Binder design against a SnoaL-like domain-containing protein

Target sequence: MLDVLQGMYAAESRYLAAGGPGRADFAELAPFFAEDVVLRQADALPYGGEWRGHAGMERFFLAMSAAWGSFEMVRQRFLSTGEPIVVLTDVRARARATGRVLEFPILQTIGFRDGRISEVRPFYWDTAAIAEATR

Starting binder sequence: SGEGEAGKKLTKEELEKVEKEGKAFLEEILKILKESKVKKAAAHKDMAEFMFEMLLKALKENKVGIIYKFYNNLEYLLEKVKKEAEAEAQ

Predicted starting complex, target first:
């Protein structure tokens, strides 16, 4: 399962290099996700709520790219590589609306079904700070 | 100071112009998708409608950077759909 997740991160990197959400074709990323995938994003964020299926995931990447002008995963620590995978990611990101640069951790649980990502649930230390920076 | 860091704001007239132009991009995308045999037309339609919805939200909040992000996304998608429709006609 870790190899599927790492493959998805590599595909995401190519998607961004090809112009990213709103420009690049999501077809390279789609196969990593179950057809009924769900991302359960923190409600307070500008890209909060539930995002479902391949269409939902594409919309999510677009919504997130509107919030952040840059988004870098500085470091990742895999706390569990079973199922679910639990990963702690240190992020450095620049808010598009304000130009402010933030550094924050994201803890994610990542579930799998039939060799594909079926559920993603990120947790944030301070959603208020992120919401303010991206407002 | 921090109060001045919200970025440039559009005037009421500029907001109305951007909304009108964004809607025109959406309407033309939908027209081309209906009149042509573009592959993945349903996905393009879904994305165009989502982009416009997000543009409307950004306009209500006058968030200039996000406004232009979605405005440019709609304009780009229109050009992409035009090219795909042309390619399918060959």

All structures and binding outcomes here are computed predictions, not measurements.

1. In which direction does binding move when the starting binder takes the change Y76->A? Result: Predicted binding improves greatly. Position 76, in the binder's third helix, rests against the target's loop residue R23 with either side chain. With alanine, binder M47 and M51 also reach target P21, and binder N73 meets target L62, suggesting that the bulky ring keeps the helices from settling onto the target. This variant becomes the baseline.

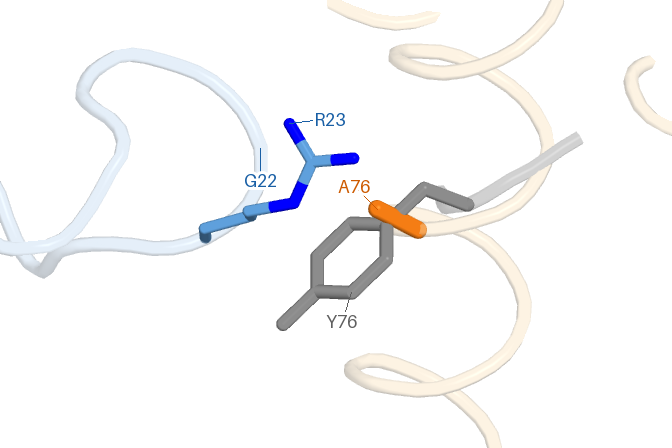
Y76->A beside target G22 and R23, with the old side chain gray, the new one orange and target residues blue. In every panel, a dashed line is a polar contact in that particular model; the discussion ignores those that don't recur across predictions.

2. Is F50->P + L77->F likely to improve, impair or maintain binding? Result: It is expected to impair binding severely. In the binder's second helix, F50 lies against target W51, R59 and L62, whereas proline only grazes the last two and tends to distort helices. Binder position 77 still touches target G22. Losing the ring at 50 is a plausible cause, though this round does not separate the two changes.

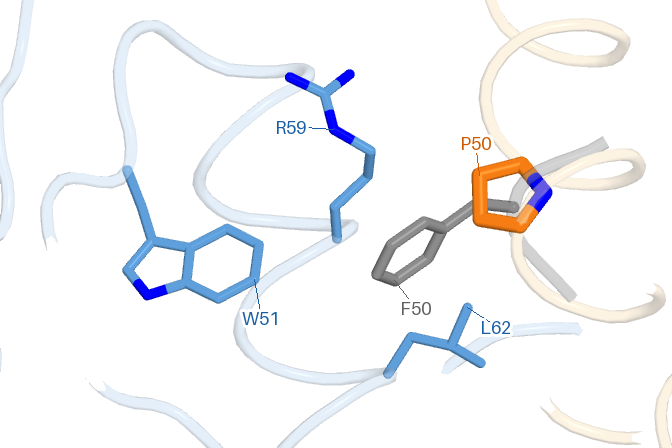
F50->P with target W51, R59 and L62.

3. Is the N73->Q version a better binder than the baseline? Result: No, it is predicted to be poorer. At this third-helix position, glutamine keeps the contact with target L62 and hydrogen bonds to the backbone of target P21, but binder K69 loses its hydrogen bond to target S65. The longer amide may nudge the helix out of place.

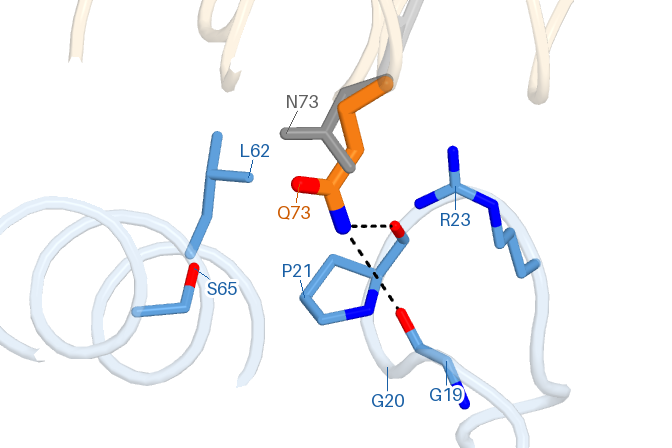
N73->Q among target G19, P21, R23, L62 and S65.

4. Which way, if any, does binding shift for M51->V + F70->Y? Result: No shift is predicted. Valine in the second helix keeps target L62 but gives up target P21, while tyrosine in the third covers target L62 and A66 as phenylalanine does. Binder A76 gains target G22, and binder M47 loses target L62. Keeping one position hydrophobic and the other aromatic seems sufficient. The pair is not carried forward.

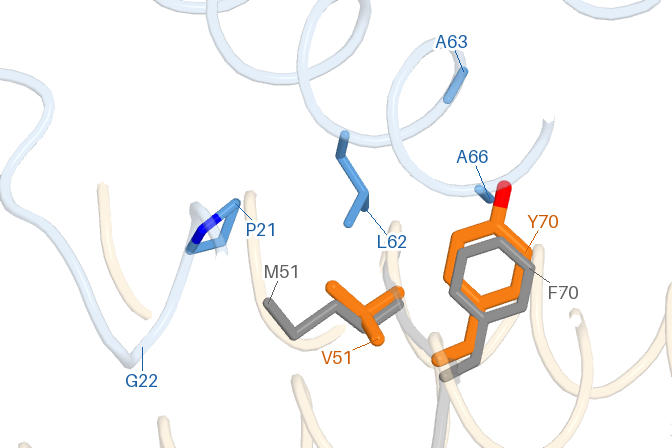
M51->V and F70->Y near target P21, L62 and A66.

5. Should D46->N + K63->S strengthen, weaken or preserve binding? Result: It is predicted to weaken binding greatly. D46, in the binder's second helix, forms a salt bridge with target R59, which neutral asparagine hardly reaches here. In a binder loop, serine drops the faint contact of K63 with target R135. Binder M47 and M51 also leave target P21. The lost charge pair looks the likelier cause, but the changes come together.

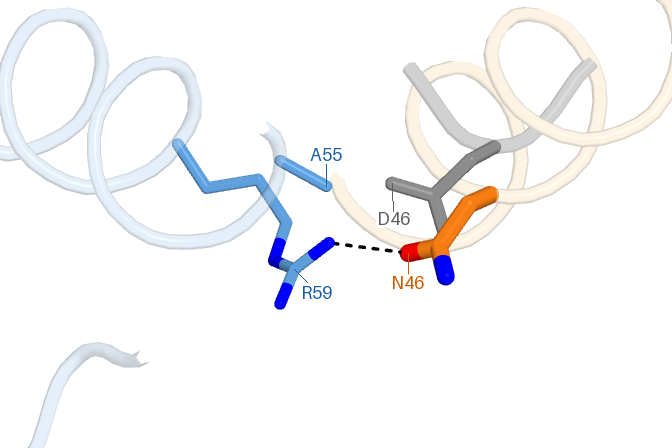
D46->N beside target A55 and R59.

6. Does V64->P + E88->A make a better binder than the baseline? Result: Yes, it is the better binder in the model. Both positions lie in the third helix, and neither has a lasting contact with the target before or after. Binder K69 loses its hydrogen bond to target S65, so the contacts do not explain the gain. Proline can suit the start of a helix and alanine favors helices, which may help the fold. Both changes join the baseline.

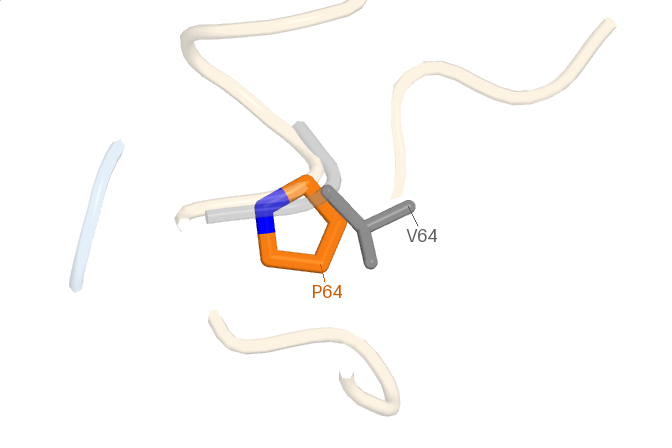
V64->P, with no target residue near enough to draw.

7. For the N73->Y variant, where does binding go? Result: Predicted binding deteriorates sharply. In the baseline, binder N73 hydrogen bonds to the backbone of target G19 and P21 while leaning on target L62. With tyrosine, the model cannot place the binder reliably. A large ring probably does not fit where the small amide meets this target loop.

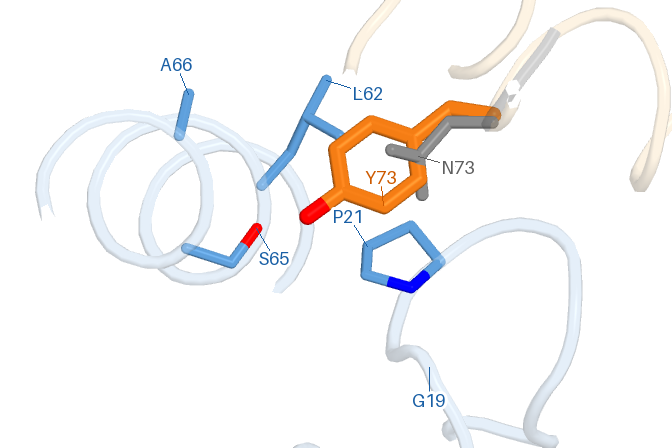
N73->Y laid onto the baseline pose, with target G19, P21, L62, S65 and A66.

8. Would E5->R + K69->E help binding, harm it or leave it alone? Result: It is expected to do considerable harm. Binder K69, in the third helix, sits near the like charge of target R96, and glutamate turns this into a salt bridge. Yet it loses target A66, while binder M47 and N73 lose their links to target P21. In the binder's opening loop, arginine at 5 leaves target R96 and only brushes target T98. The new charge pair apparently cannot offset these losses, and neither change can be blamed alone.

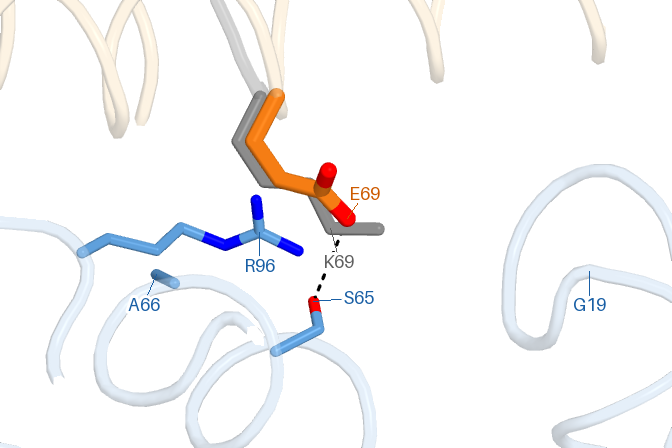
K69->E with target G19, S65, A66 and R96.

9. Does the A6->V + F50->L version outperform the baseline? Result: No, it is modelled as a far poorer binder. Binder loop position 6 touches target T98 either way. Leucine at 50 keeps target R59 and L62 but misses W51 on a target strand, and the salt bridge from binder D46 to target R59 disappears. The aromatic ring may be needed to span this patch, though the valine could also contribute.

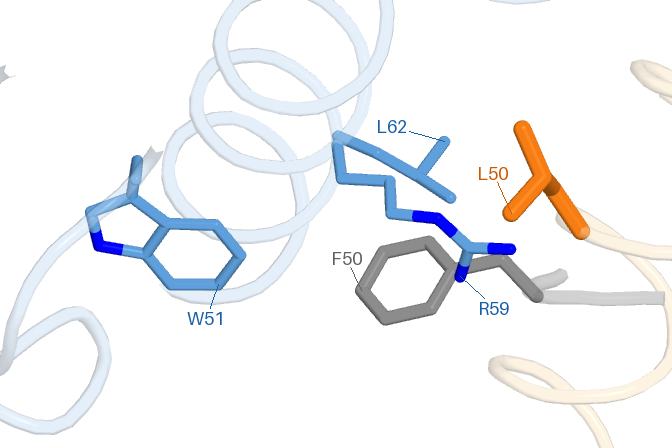
F50->L against target W51, R59 and L62.

10. In which direction, if any, does M47->I move binding? Result: Predicted binding improves. Isoleucine, in the second helix, lies against the same target residues as methionine: P21, E58 and R59. The contacts therefore do not account for the gain, although a less flexible, branched side chain may cost less to hold in place. The change is carried into the baseline.

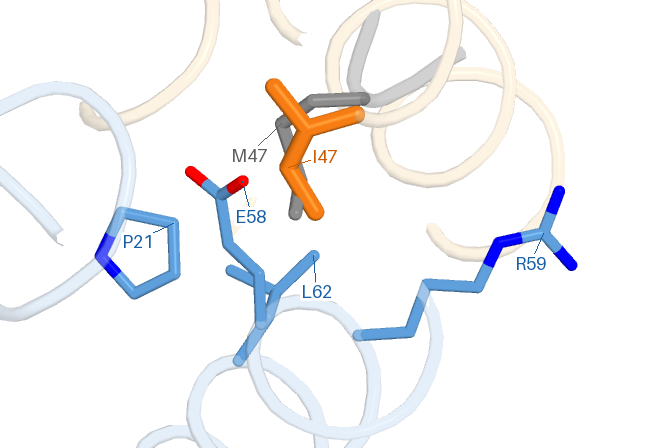
M47->I among target P21, E58, R59 and L62.

11. Is D46->P + G65->Y likely to improve, impair or maintain binding? Result: It is predicted to impair binding severely, and no dependable bound arrangement emerges. Proline removes the acid that pairs with target R59, while tyrosine adds bulk early in the third helix, where glycine just skims target R96. Either could be responsible.

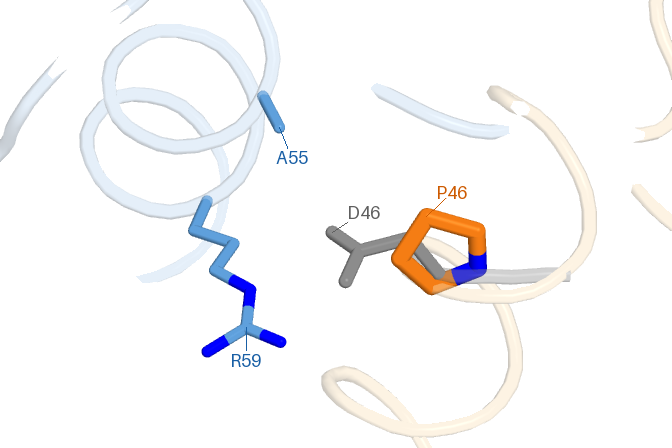
D46->P laid onto the baseline pose, beside target A55 and R59.

12. Is the N73->L + K80->T version a better binder than the baseline? Result: No, it is predicted to be much poorer, and its placement on the target is uncertain. Both original third-helix residues hydrogen bond to the target's loop backbone, N73 at G19 and P21, and K80 at A24. Leucine's side chain cannot make such bonds and threonine has far less reach than lysine, so both attachments may be lost.

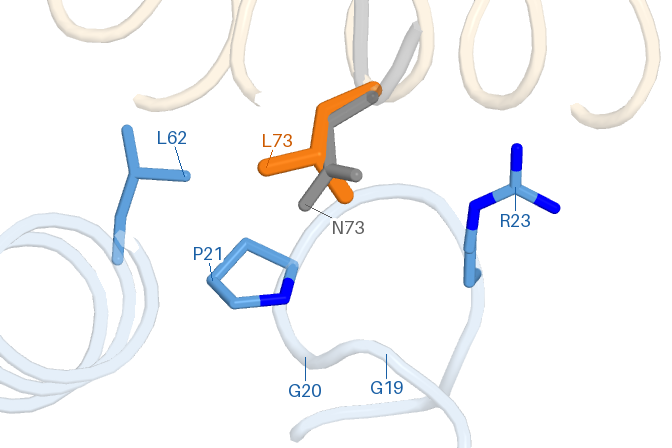
N73->L laid onto the baseline pose, near target G19, P21, R23 and L62.

13. Which way does binding go for N73->H? Result: Computed binding deteriorates greatly. Histidine keeps the hydrogen bond to target P21 and presses against target P21 and R23, but it lacks asparagine's bond to target G19 and contact with target L62. Binder K69 also loses its bond to the target G19 backbone. Polarity alone seems insufficient here without asparagine's size and shape.

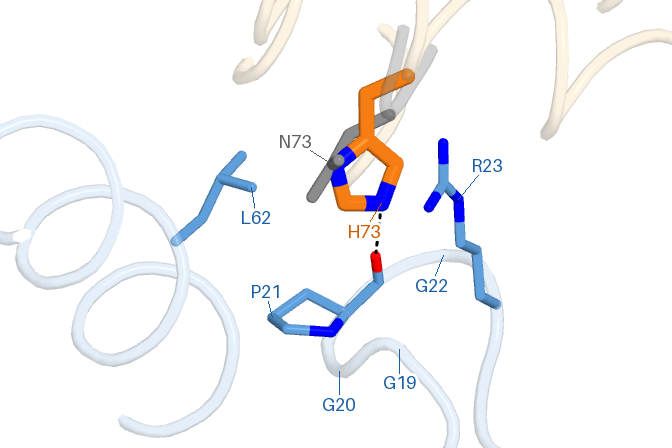
N73->H beside the target loop from G19 to R23 and target L62.

14. Should F50->V + I66->F strengthen, weaken or preserve binding? Result: It is expected to weaken binding greatly, with no convincing fit to the target. Valine is probably too short to cover target W51, R59 and L62. Phenylalanine may also crowd the spot where I66, in the binder's third helix, lightly meets target A66, R96 and A97. Their effects cannot be told apart.

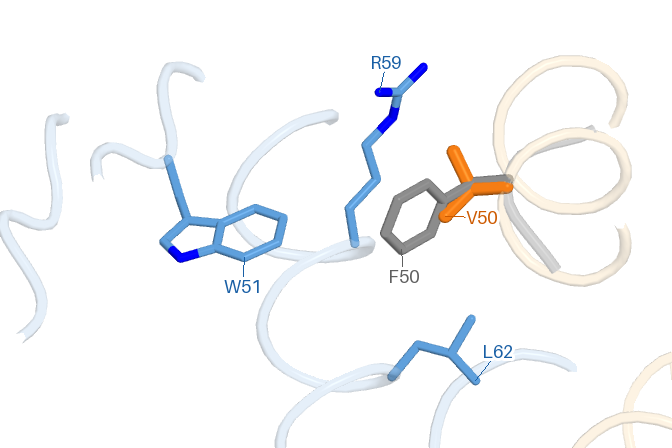
F50->V laid onto the baseline pose, with target W51, R59 and L62.

15. Does M51->D make a better binder than the baseline? Result: No, it is a far poorer binder in the model, which cannot settle on a position for it. Binder M51 nestles against target P21 and L62, both nonpolar. Burying a charge there is probably costly, which agrees with hydrophobic valine being tolerated in round 4.

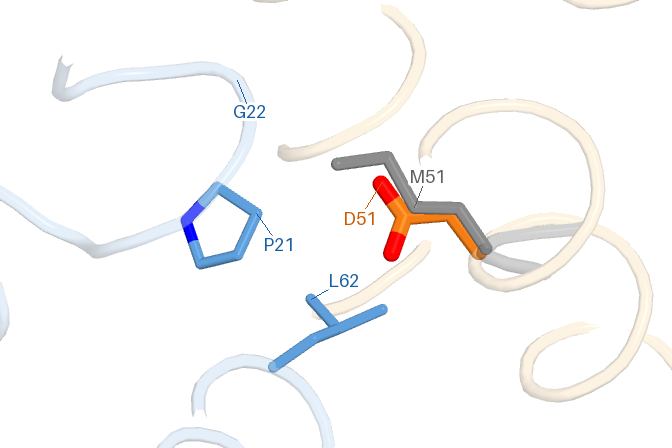
M51->D laid onto the baseline pose, near target P21, G22 and L62.

16. For D46->N on its own, in which direction does binding move? Result: Predicted binding falls steeply. Asparagine hydrogen bonds to target R59 and the backbone of target A55, but the salt bridge is gone. Binder K69 and N73 also lose their backbone bonds in the target's G19 to P21 stretch. Since asparagine is close to aspartate in size, the negative charge appears to be what matters, and this change could suffice to explain round 5.

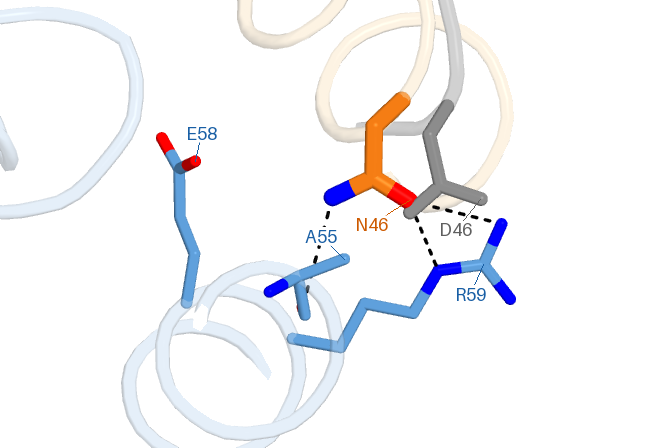
D46->N with target A55, E58 and R59.

17. Would E5->Y improve, impair or maintain binding? Result: It is predicted to impair binding. E5, in the binder's opening loop, makes only glancing contact with target R96 and G99. Tyrosine settles against G99, but binder K69 and N73 both lose their hydrogen bonds to target G19. A firmer contact at the edge may come at the expense of the central ones.

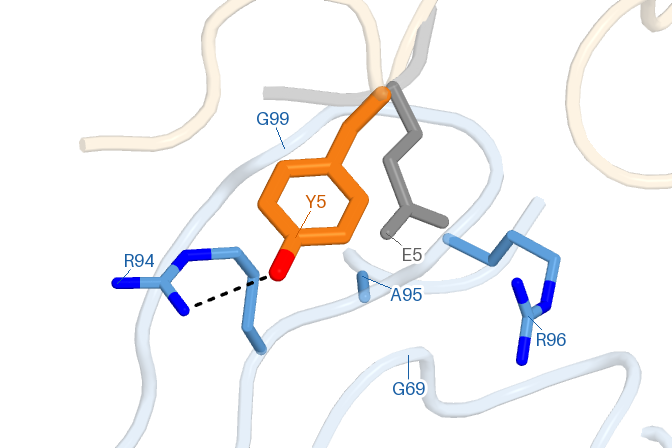
E5->Y near target R94, R96 and G99.

18. Does the I66->V + L77->S version bind better than the baseline? Result: No, it is expected to bind much more weakly. Valine sits more closely on target A66 and R96, while serine, farther along the third helix, nearly loses leucine's contact with target G22. The binder shifts, pulling its I47 off target P21 and its K69 off target S65 and A66. Less hydrophobic bulk may let it slide, but neither change is tested alone.

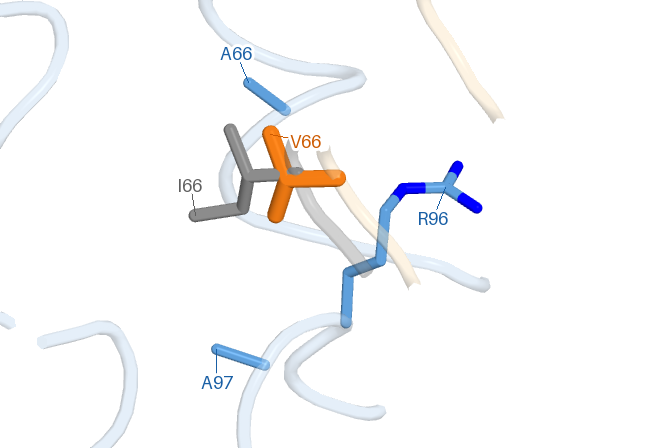
I66->V beside target A66, R96 and A97.

19. Which way, if any, does binding shift with F50->L alone? Result: Predicted binding deteriorates greatly. As in round 9, leucine holds target R59 and L62 but not W51. The binder also moves, separating its M51 from target P21 and its K69 from target S65 and A66. This time the loss belongs to position 50, where hydrophobicity without the ring's reach appears insufficient.

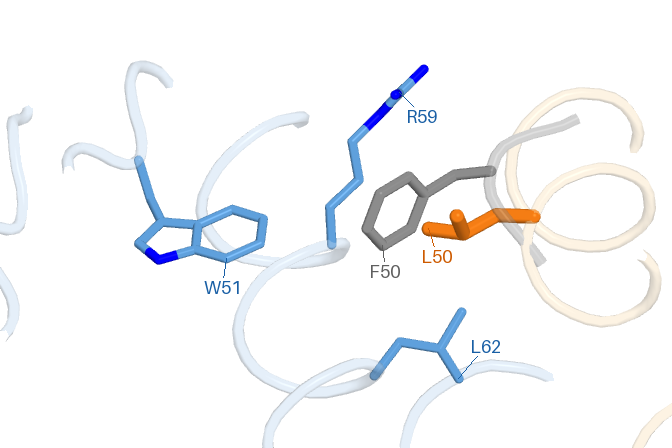
F50->L with target W51, R59 and L62.

The best design overall is the baseline from round 10, carrying M47->I + V64->P + Y76->A + E88->A. It is predicted to bind far better than the starting binder, and its interface is modelled with confidence.

Final binder sequence: SGEGEAGKKLTKEELEKVEKEGKAFLEEILKILKESKVKKAAAHKDIAEFMFEMLLKALKENKPGIIYKFYNNLEALLEKVKKEAEAAAQ

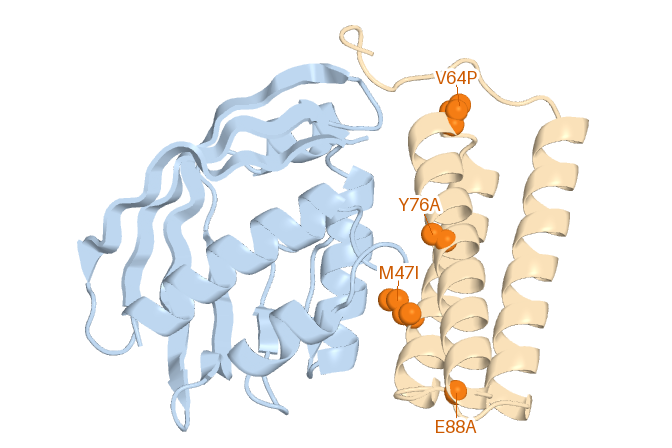
The whole final complex, with the target pale blue, the binder pale orange and side chains that differ from the start as orange spheres.

The predictions favor a binder that covers the target's helical surface around R59 and L62 while holding the target loop from G19 to A24. On the binder's second helix, they favor aspartate at 46 to pair with target R59, and phenylalanine at 50 to reach target W51. Hydrophobic side chains suit binder positions 47 and 51 beside target P21, with isoleucine ahead of methionine at 47.

On the binder's third helix, they favor asparagine at 73 for the target's loop backbone, ahead of every replacement tried, and small alanine over tyrosine at 76. The best design also keeps an aromatic ring at 70 over target L62 and A66. Support for binder K69, L77 and K80 at the interface, and P64 and A88 away from it, is less certain because it comes from paired changes.

In the binder, the predictions argue against removing the charge at 46, losing the ring at 50, placing an acid at 51, or adding bulk at 73 or 76. They also disfavor gaining a contact near target R96 or G99 at the cost of hydrogen bonds to the backbone of target G19 or P21.